Student: Which part of the target's surface does this nanobody cover? The target is an ASCH domain-containing protein from Aciduliprofundum.

Target sequence: MTRYLNFSEDFMEKIKRGEKRATLRLGVKDYKVGEEVAIRCGDKIIGKAVIKSVNYKKFKELSQEDIILDGYKKKDELKSALEKFYGKFSEDNIFTQIIFELSEVH

Starting binder: QVQLVESGGGLVQAGGSLRLSCAASGSTISDYVMGWYRQAPGKQRDFLAVILPNGYTAYADSVKGRFTISRDNAKNTAYLQMNSLKVEDTAVYYCAAKDISANGKRYWGQGTQVTVSS

Tutor: It covers a helical stretch carrying the target's Q64, E65, D66, I68 and L69, the loop at G18 and E19, and strands bearing S53, K57 and I99. Numbering is sequential along each chain, with no antibody scheme. Every structure and outcome here comes from computation, and none from an assay. Each mutant is compared with the baseline, the best design so far.

Student: How do the binder substitutions N54S and I100G together affect affinity?

Tutor: Predicted affinity decreases. In CDR2, N54 hydrogen-bonds to the backbone of the target's G18. In CDR3, I100 rests against the target's I99 and makes a backbone hydrogen bond with its S53. The mutant has no reliable pose, and either shortened side chain could be responsible.

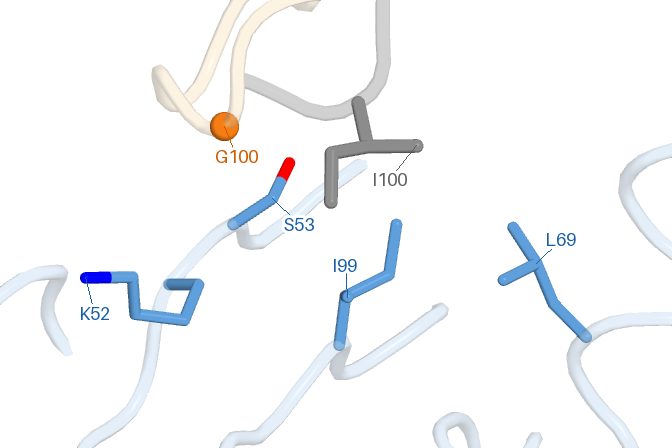
I100G is shown near the target's K52, S53, L69 and I99, with the old side chain gray, the new one orange and target residues blue. Only one of the repeated predictions is pictured each time, with dashes for its possible hydrogen bonds; only those that persist from model to model count as bonds in the text.

Student: Will the target be bound less tightly after L52Y?

Tutor: Yes, less tightly, by prediction. The binder's L52, in CDR2, makes a hydrophobic contact with the target's L69. The tyrosine mutant cannot be placed with confidence; perhaps the rigid ring is too bulky there.

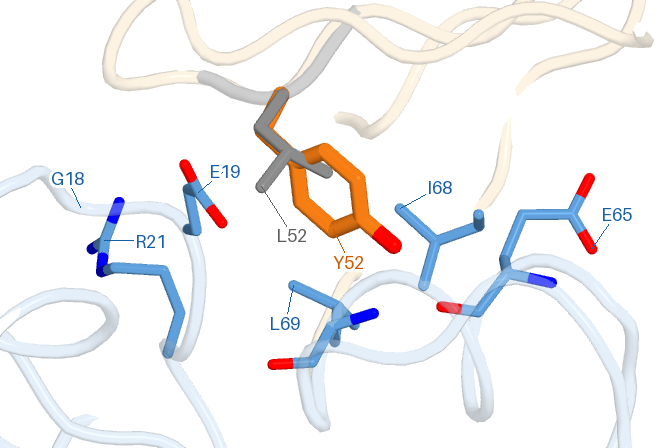
L52Y is laid onto the earlier pose, near the target's E19, E65, I68 and L69.

Student: Is binding gained or reduced with L52G?

Tutor: Reduced, in the model, and the pose is uncertain. Glycine has no side chain to cover the target's L69, so this position probably needs some bulk.

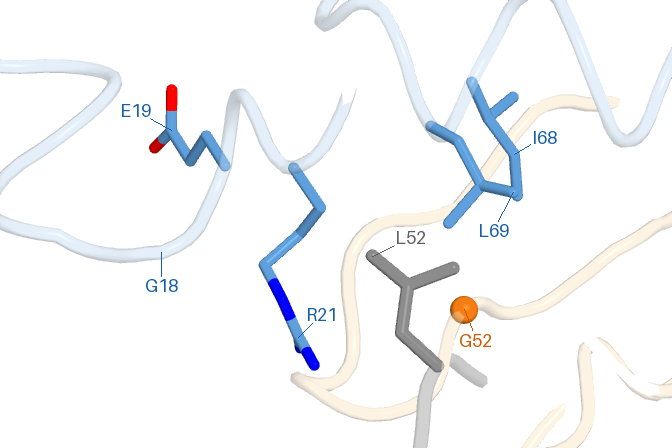
L52G is shown with the target's E19, R21, I68 and L69.

Student: Is Y56D an upgrade over the baseline?

Tutor: No, it's a predicted downgrade. The binder's Y56, also in CDR2, lies against the target's E19. No dependable pose emerges, but aspartate would remove the ring and bring a negative charge near a glutamate, both plausibly costly.

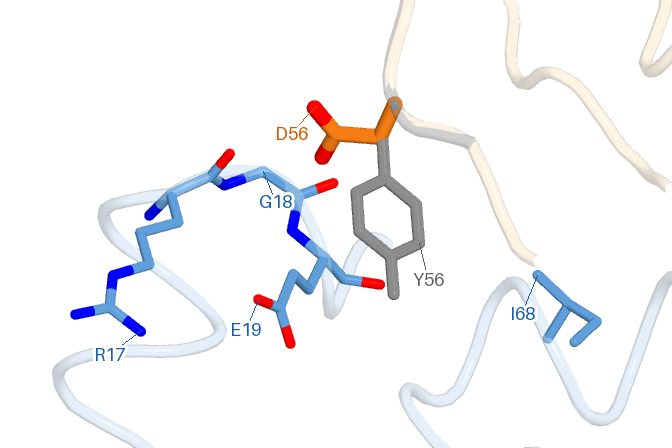
Y56D is overlaid on the earlier pose, beside the target's R17, G18, E19 and I68.

Student: What is the effect of N54G with Y56H?

Tutor: There is no discernible effect on predicted affinity. Histidine still offers a flat ring to the target's E19. Glycine gives up the hydrogen bond to the target's G18 and only grazes its R21, so that bond is dispensable in this pairing. The baseline stays.

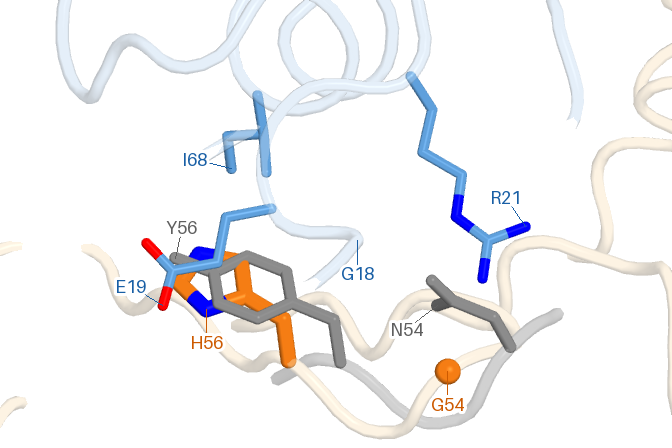
Y56H and N54G are shown with the target's G18, E19, R21 and I68.

Student: Does A58I loosen the binder's hold?

Tutor: Yes, the computed hold is looser. The binder's A58, in CDR2, touches the target's I68 with just a methyl group. Isoleucine leaves the placement unresolved, perhaps because a branched side chain crowds that contact.

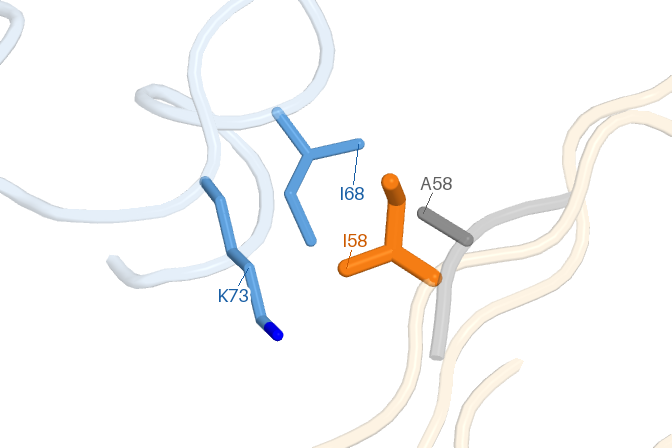
A58I is shown beside the target's I68 and K73.

Student: Does K98I gain or lose binding?

Tutor: It is predicted to lose binding. The binder's K98, in CDR3, lies along the target's E65 and forms a salt bridge with its D66, though it also sits near the positive K57. Isoleucine would remove both attraction and repulsion. Without a trustworthy pose, I can't separate the effects of charge and shape.

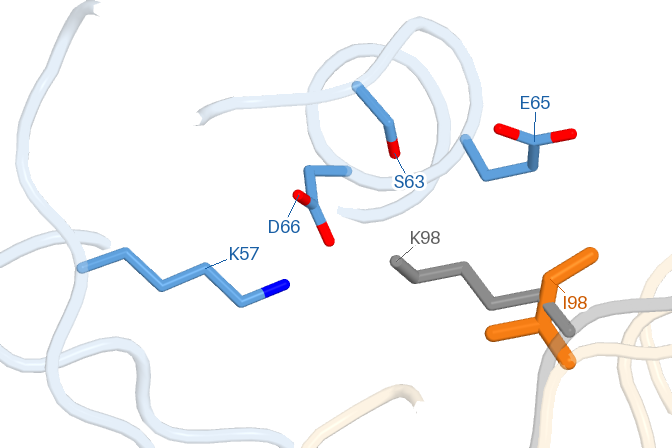
K98I is shown among the target's K57, S63, E65 and D66.

Student: Would Y59F improve on the baseline?

Tutor: No, it's a sideways move in the prediction, and it isn't kept. Either ring at this CDR2 position only brushes the target's K73, so the hydroxyl seems to contribute little.

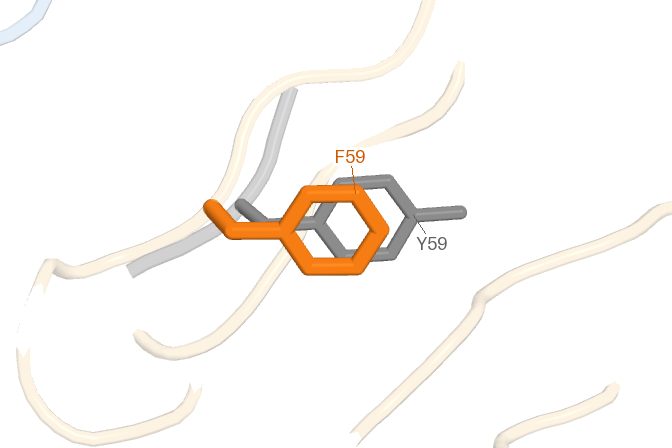
Y59F is shown with no target residue close enough to be drawn.

Student: Evaluate the effect of L52Q together with K98G.

Tutor: Modelled affinity decreases. A polar amide replaces the leucine against the target's L69, and the lysine that pairs with its D66 disappears. The pose is unreliable, and this mutant alone cannot assign the blame.

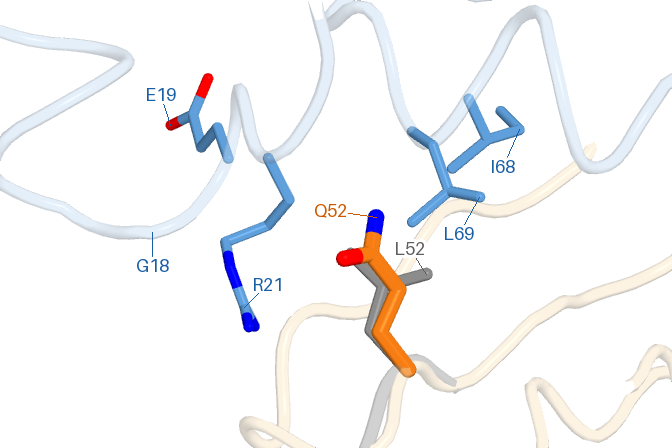
L52Q is laid onto the earlier pose, near the target's E19, R21, I68 and L69.

Student: Is the target held less tightly with N54L?

Tutor: Yes, weaker binding is expected, with no settled pose. Leucine cannot make the asparagine's hydrogen bond to the target's G18. Glycine was tolerated alongside Y56H, though, so the trouble may be hydrophobic bulk against a polar backbone.

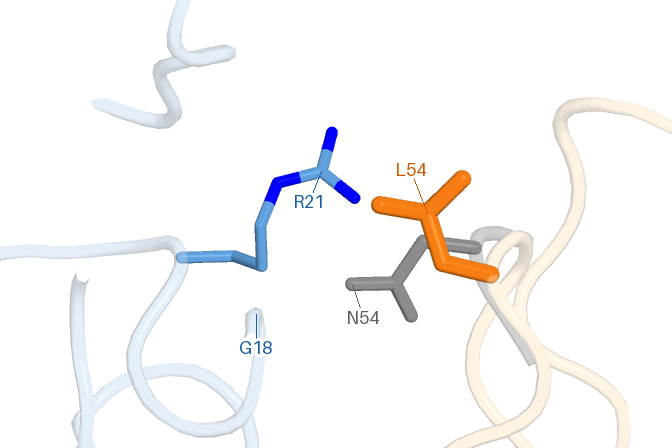
N54L is shown near the target's G18 and R21.

Student: Is binding gained or reduced with Y56H alone?

Tutor: Predicted binding is reduced. Tyrosine leans on the target's E19, whereas this mutant finds no convincing placement. The same histidine was neutral with N54G, so glycine may let the loop adjust, although the contacts don't establish that.

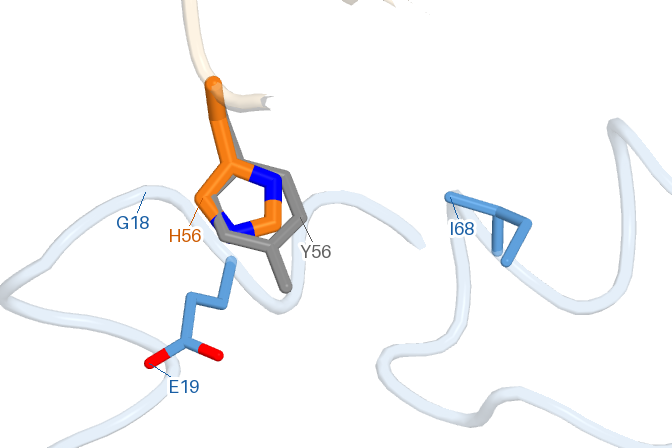
Y56H is shown with the target's G18, E19 and I68.

Student: Is V50M an upgrade?

Tutor: No, the model makes it a downgrade. The binder's V50, in CDR2, nestles against the target's I68. Methionine is hydrophobic too, but longer, and may not fit. Its pose is too doubtful to tell.

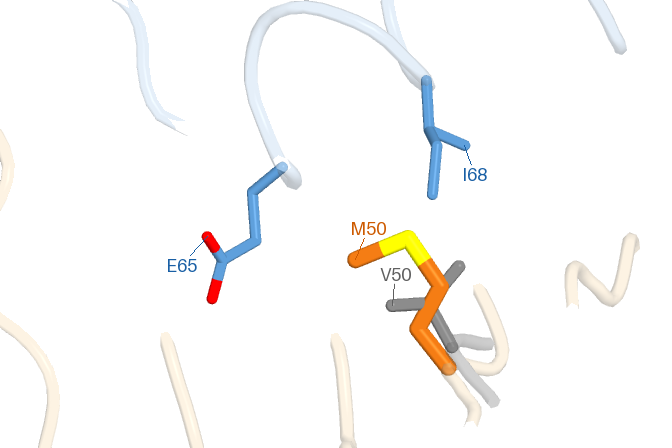
V50M is shown beside the target's E65 and I68.

Student: What does L52Q alone do to affinity?

Tutor: Predicted affinity increases greatly, and this becomes the baseline. Glutamine keeps leucine's contact with the target's L69, adds contact with its I68, and hydrogen-bonds to the backbones of its E19 and I68. It seems to suit a spot where hydrophobic side chains border available backbone groups.

Elsewhere, the binder's V50 reaches the target's Q64 and E65, and the binder's N54 bonds to the backbone of the target's R17. The binder's K64 no longer sits near the like-charged K73 of the target, while the binder's R106 loses some contact with the target's E65. The result also points to K98G as the liability in the earlier pair.

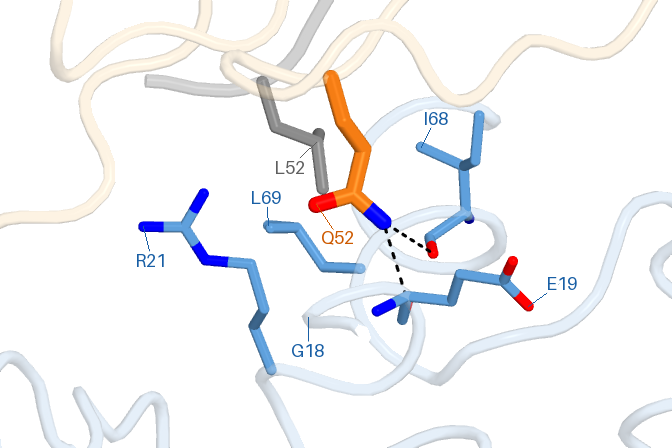
L52Q is shown with the target's G18, E19, R21, I68 and L69.

Student: With Q52 in place, will the target be bound less tightly after K98L?

Tutor: Yes, far less tightly, the prediction says. Here the binder's K98 touches the target's E65 and L69 and forms the salt bridge with its D66, still close to its K57. Leucine cannot pair with a charge, which may matter in this setting, but there is no credible pose to inspect.

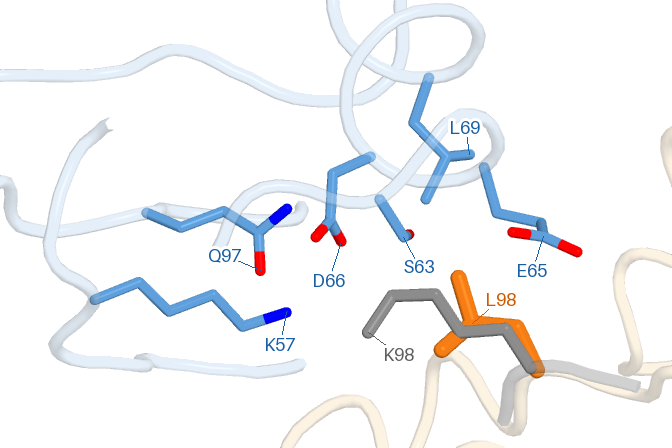
K98L is shown among the target's K57, E65, D66 and L69.

Student: Do P53F and A58V together gain or reduce binding?

Tutor: They sharply reduce modelled binding. The binder's P53, in CDR2, skims the target's R21, and its A58 now contacts the target's K73. The mutant cannot be positioned reliably. Losing proline could reshape the loop, and valine could crowd as isoleucine may have, but the effects aren't separated.

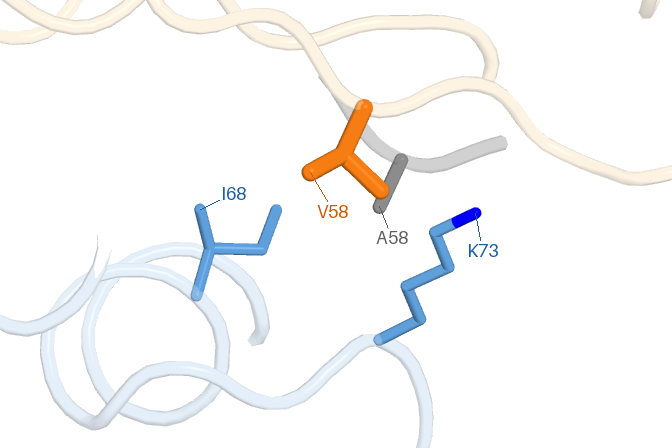
A58V is shown beside the target's I68 and K73.

Student: Is I100L a step up from the baseline?

Tutor: No, it's a large predicted step down. In this baseline, the binder's I100 sits against the target's L69. Leucine is the same size but branches farther from the backbone, and its pose is uncertain. Shape may matter here, though the contacts don't explain so large a loss.

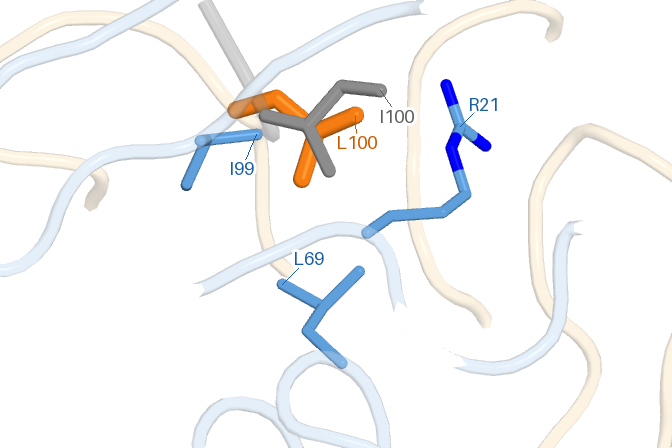
I100L is shown with the target's R21, L69 and I99.

Student: How does A102G affect affinity?

Tutor: Computed affinity increases, so G102 joins Q52 in the baseline. The alanine, in CDR3, only lightly meets the target's K52, S53 and N55. Glycine makes a backbone-to-backbone hydrogen bond with that K52 and bonds through its own backbone to S53. Dropping the methyl probably lets the loop bend or approach the strand more closely.

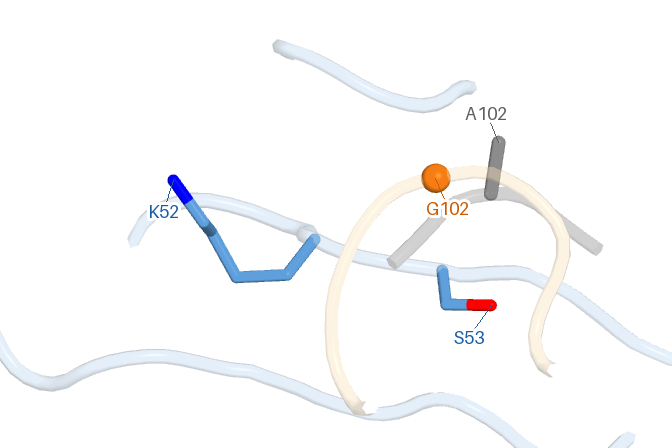
A102G is shown next to the target's K52 and S53.

Student: Will binding be less tight after Q52L and K98L together?

Tutor: No, it is predicted to be tighter, and both are kept. The binder's L52 gives up glutamine's hydrogen bonds and its contact with the target's I68, but rests on the target's E19 and L69. The binder's L98 lies against the target's E65 and D66, losing the salt bridge and the L69 contact, but also the repulsion from K57.

The binder's G104 now makes a backbone hydrogen bond to that K57, its R106 meets the target's S63, and its A58 touches the target's I68. Meanwhile the binder's V33, V50 and Y56 lose contact with the target's L69, Q64 and I68, respectively.

Neither substitution gets the credit alone. K98L did badly with Q52 and A102, so its effect appears to depend on its surroundings, perhaps on how CDR3 settles.

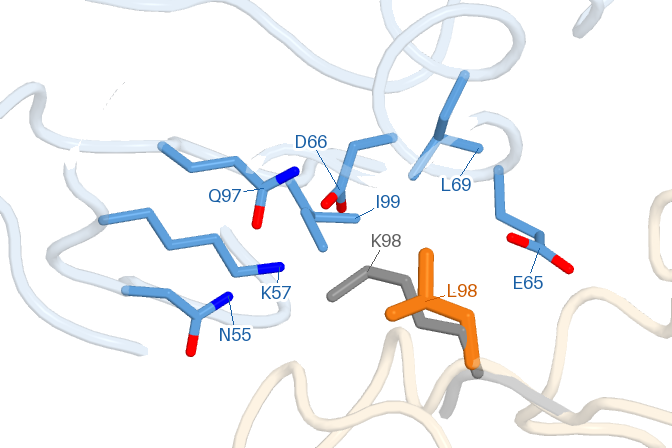
K98L is shown with the target's N55, K57, E65, D66, L69 and I99.

Student: Which design comes out best overall?

Tutor: That last mutant, which has a confidently modelled interface and is predicted to bind far better than the start. With position 52 back to leucine, it differs only by K98L and A102G.

Final binder: QVQLVESGGGLVQAGGSLRLSCAASGSTISDYVMGWYRQAPGKQRDFLAVILPNGYTAYADSVKGRFTISRDNAKNTAYLQMNSLKVEDTAVYYCAALDISGNGKRYWGQGTQVTVSS

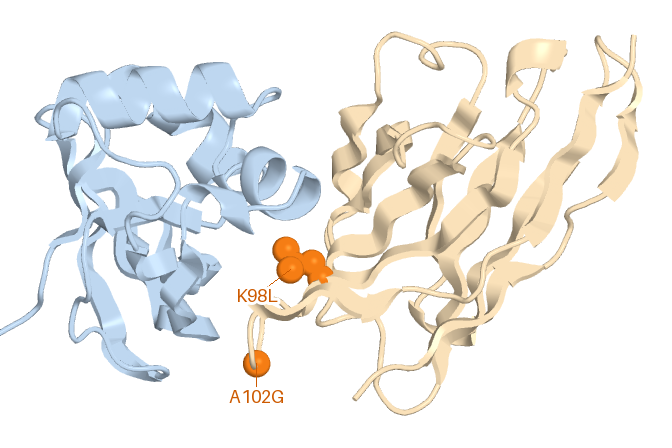
The whole final complex is shown with the target pale blue, the binder pale orange and side chains that differ from the start as orange spheres.

Student: What does this target want from a binder?

Tutor: The predictions favor close coverage of its helix. The binder's V33, F47, V50 and A58 supply hydrophobic contacts across the target's Q64, E65 and I68. The binder's Y37 hydrogen-bonds to that E65, and its R106 forms a salt bridge with it, though neither was varied.

Against the target's R17 to E19, they favor the binder's polar N54 and aromatic Y56. Binder position 52 takes a medium-sized side chain over the target's L69: glutamine did much better with K98, while leucine serves with L98 and G102.

In CDR3, they favor isoleucine at 100 and glycine at 102, with the loop's backbone bonding to the target's S53 and K57. Position 98 suits lysine, or leucine in the final combination.

They disfavor larger side chains at binder positions 50 and 58, glycine or tyrosine at 52, leucine at 54 or 100, and aspartate or an unaccompanied histidine at 56. Replacing K98 on its own also fared poorly, so a substitution there is best judged together with the rest of the interface.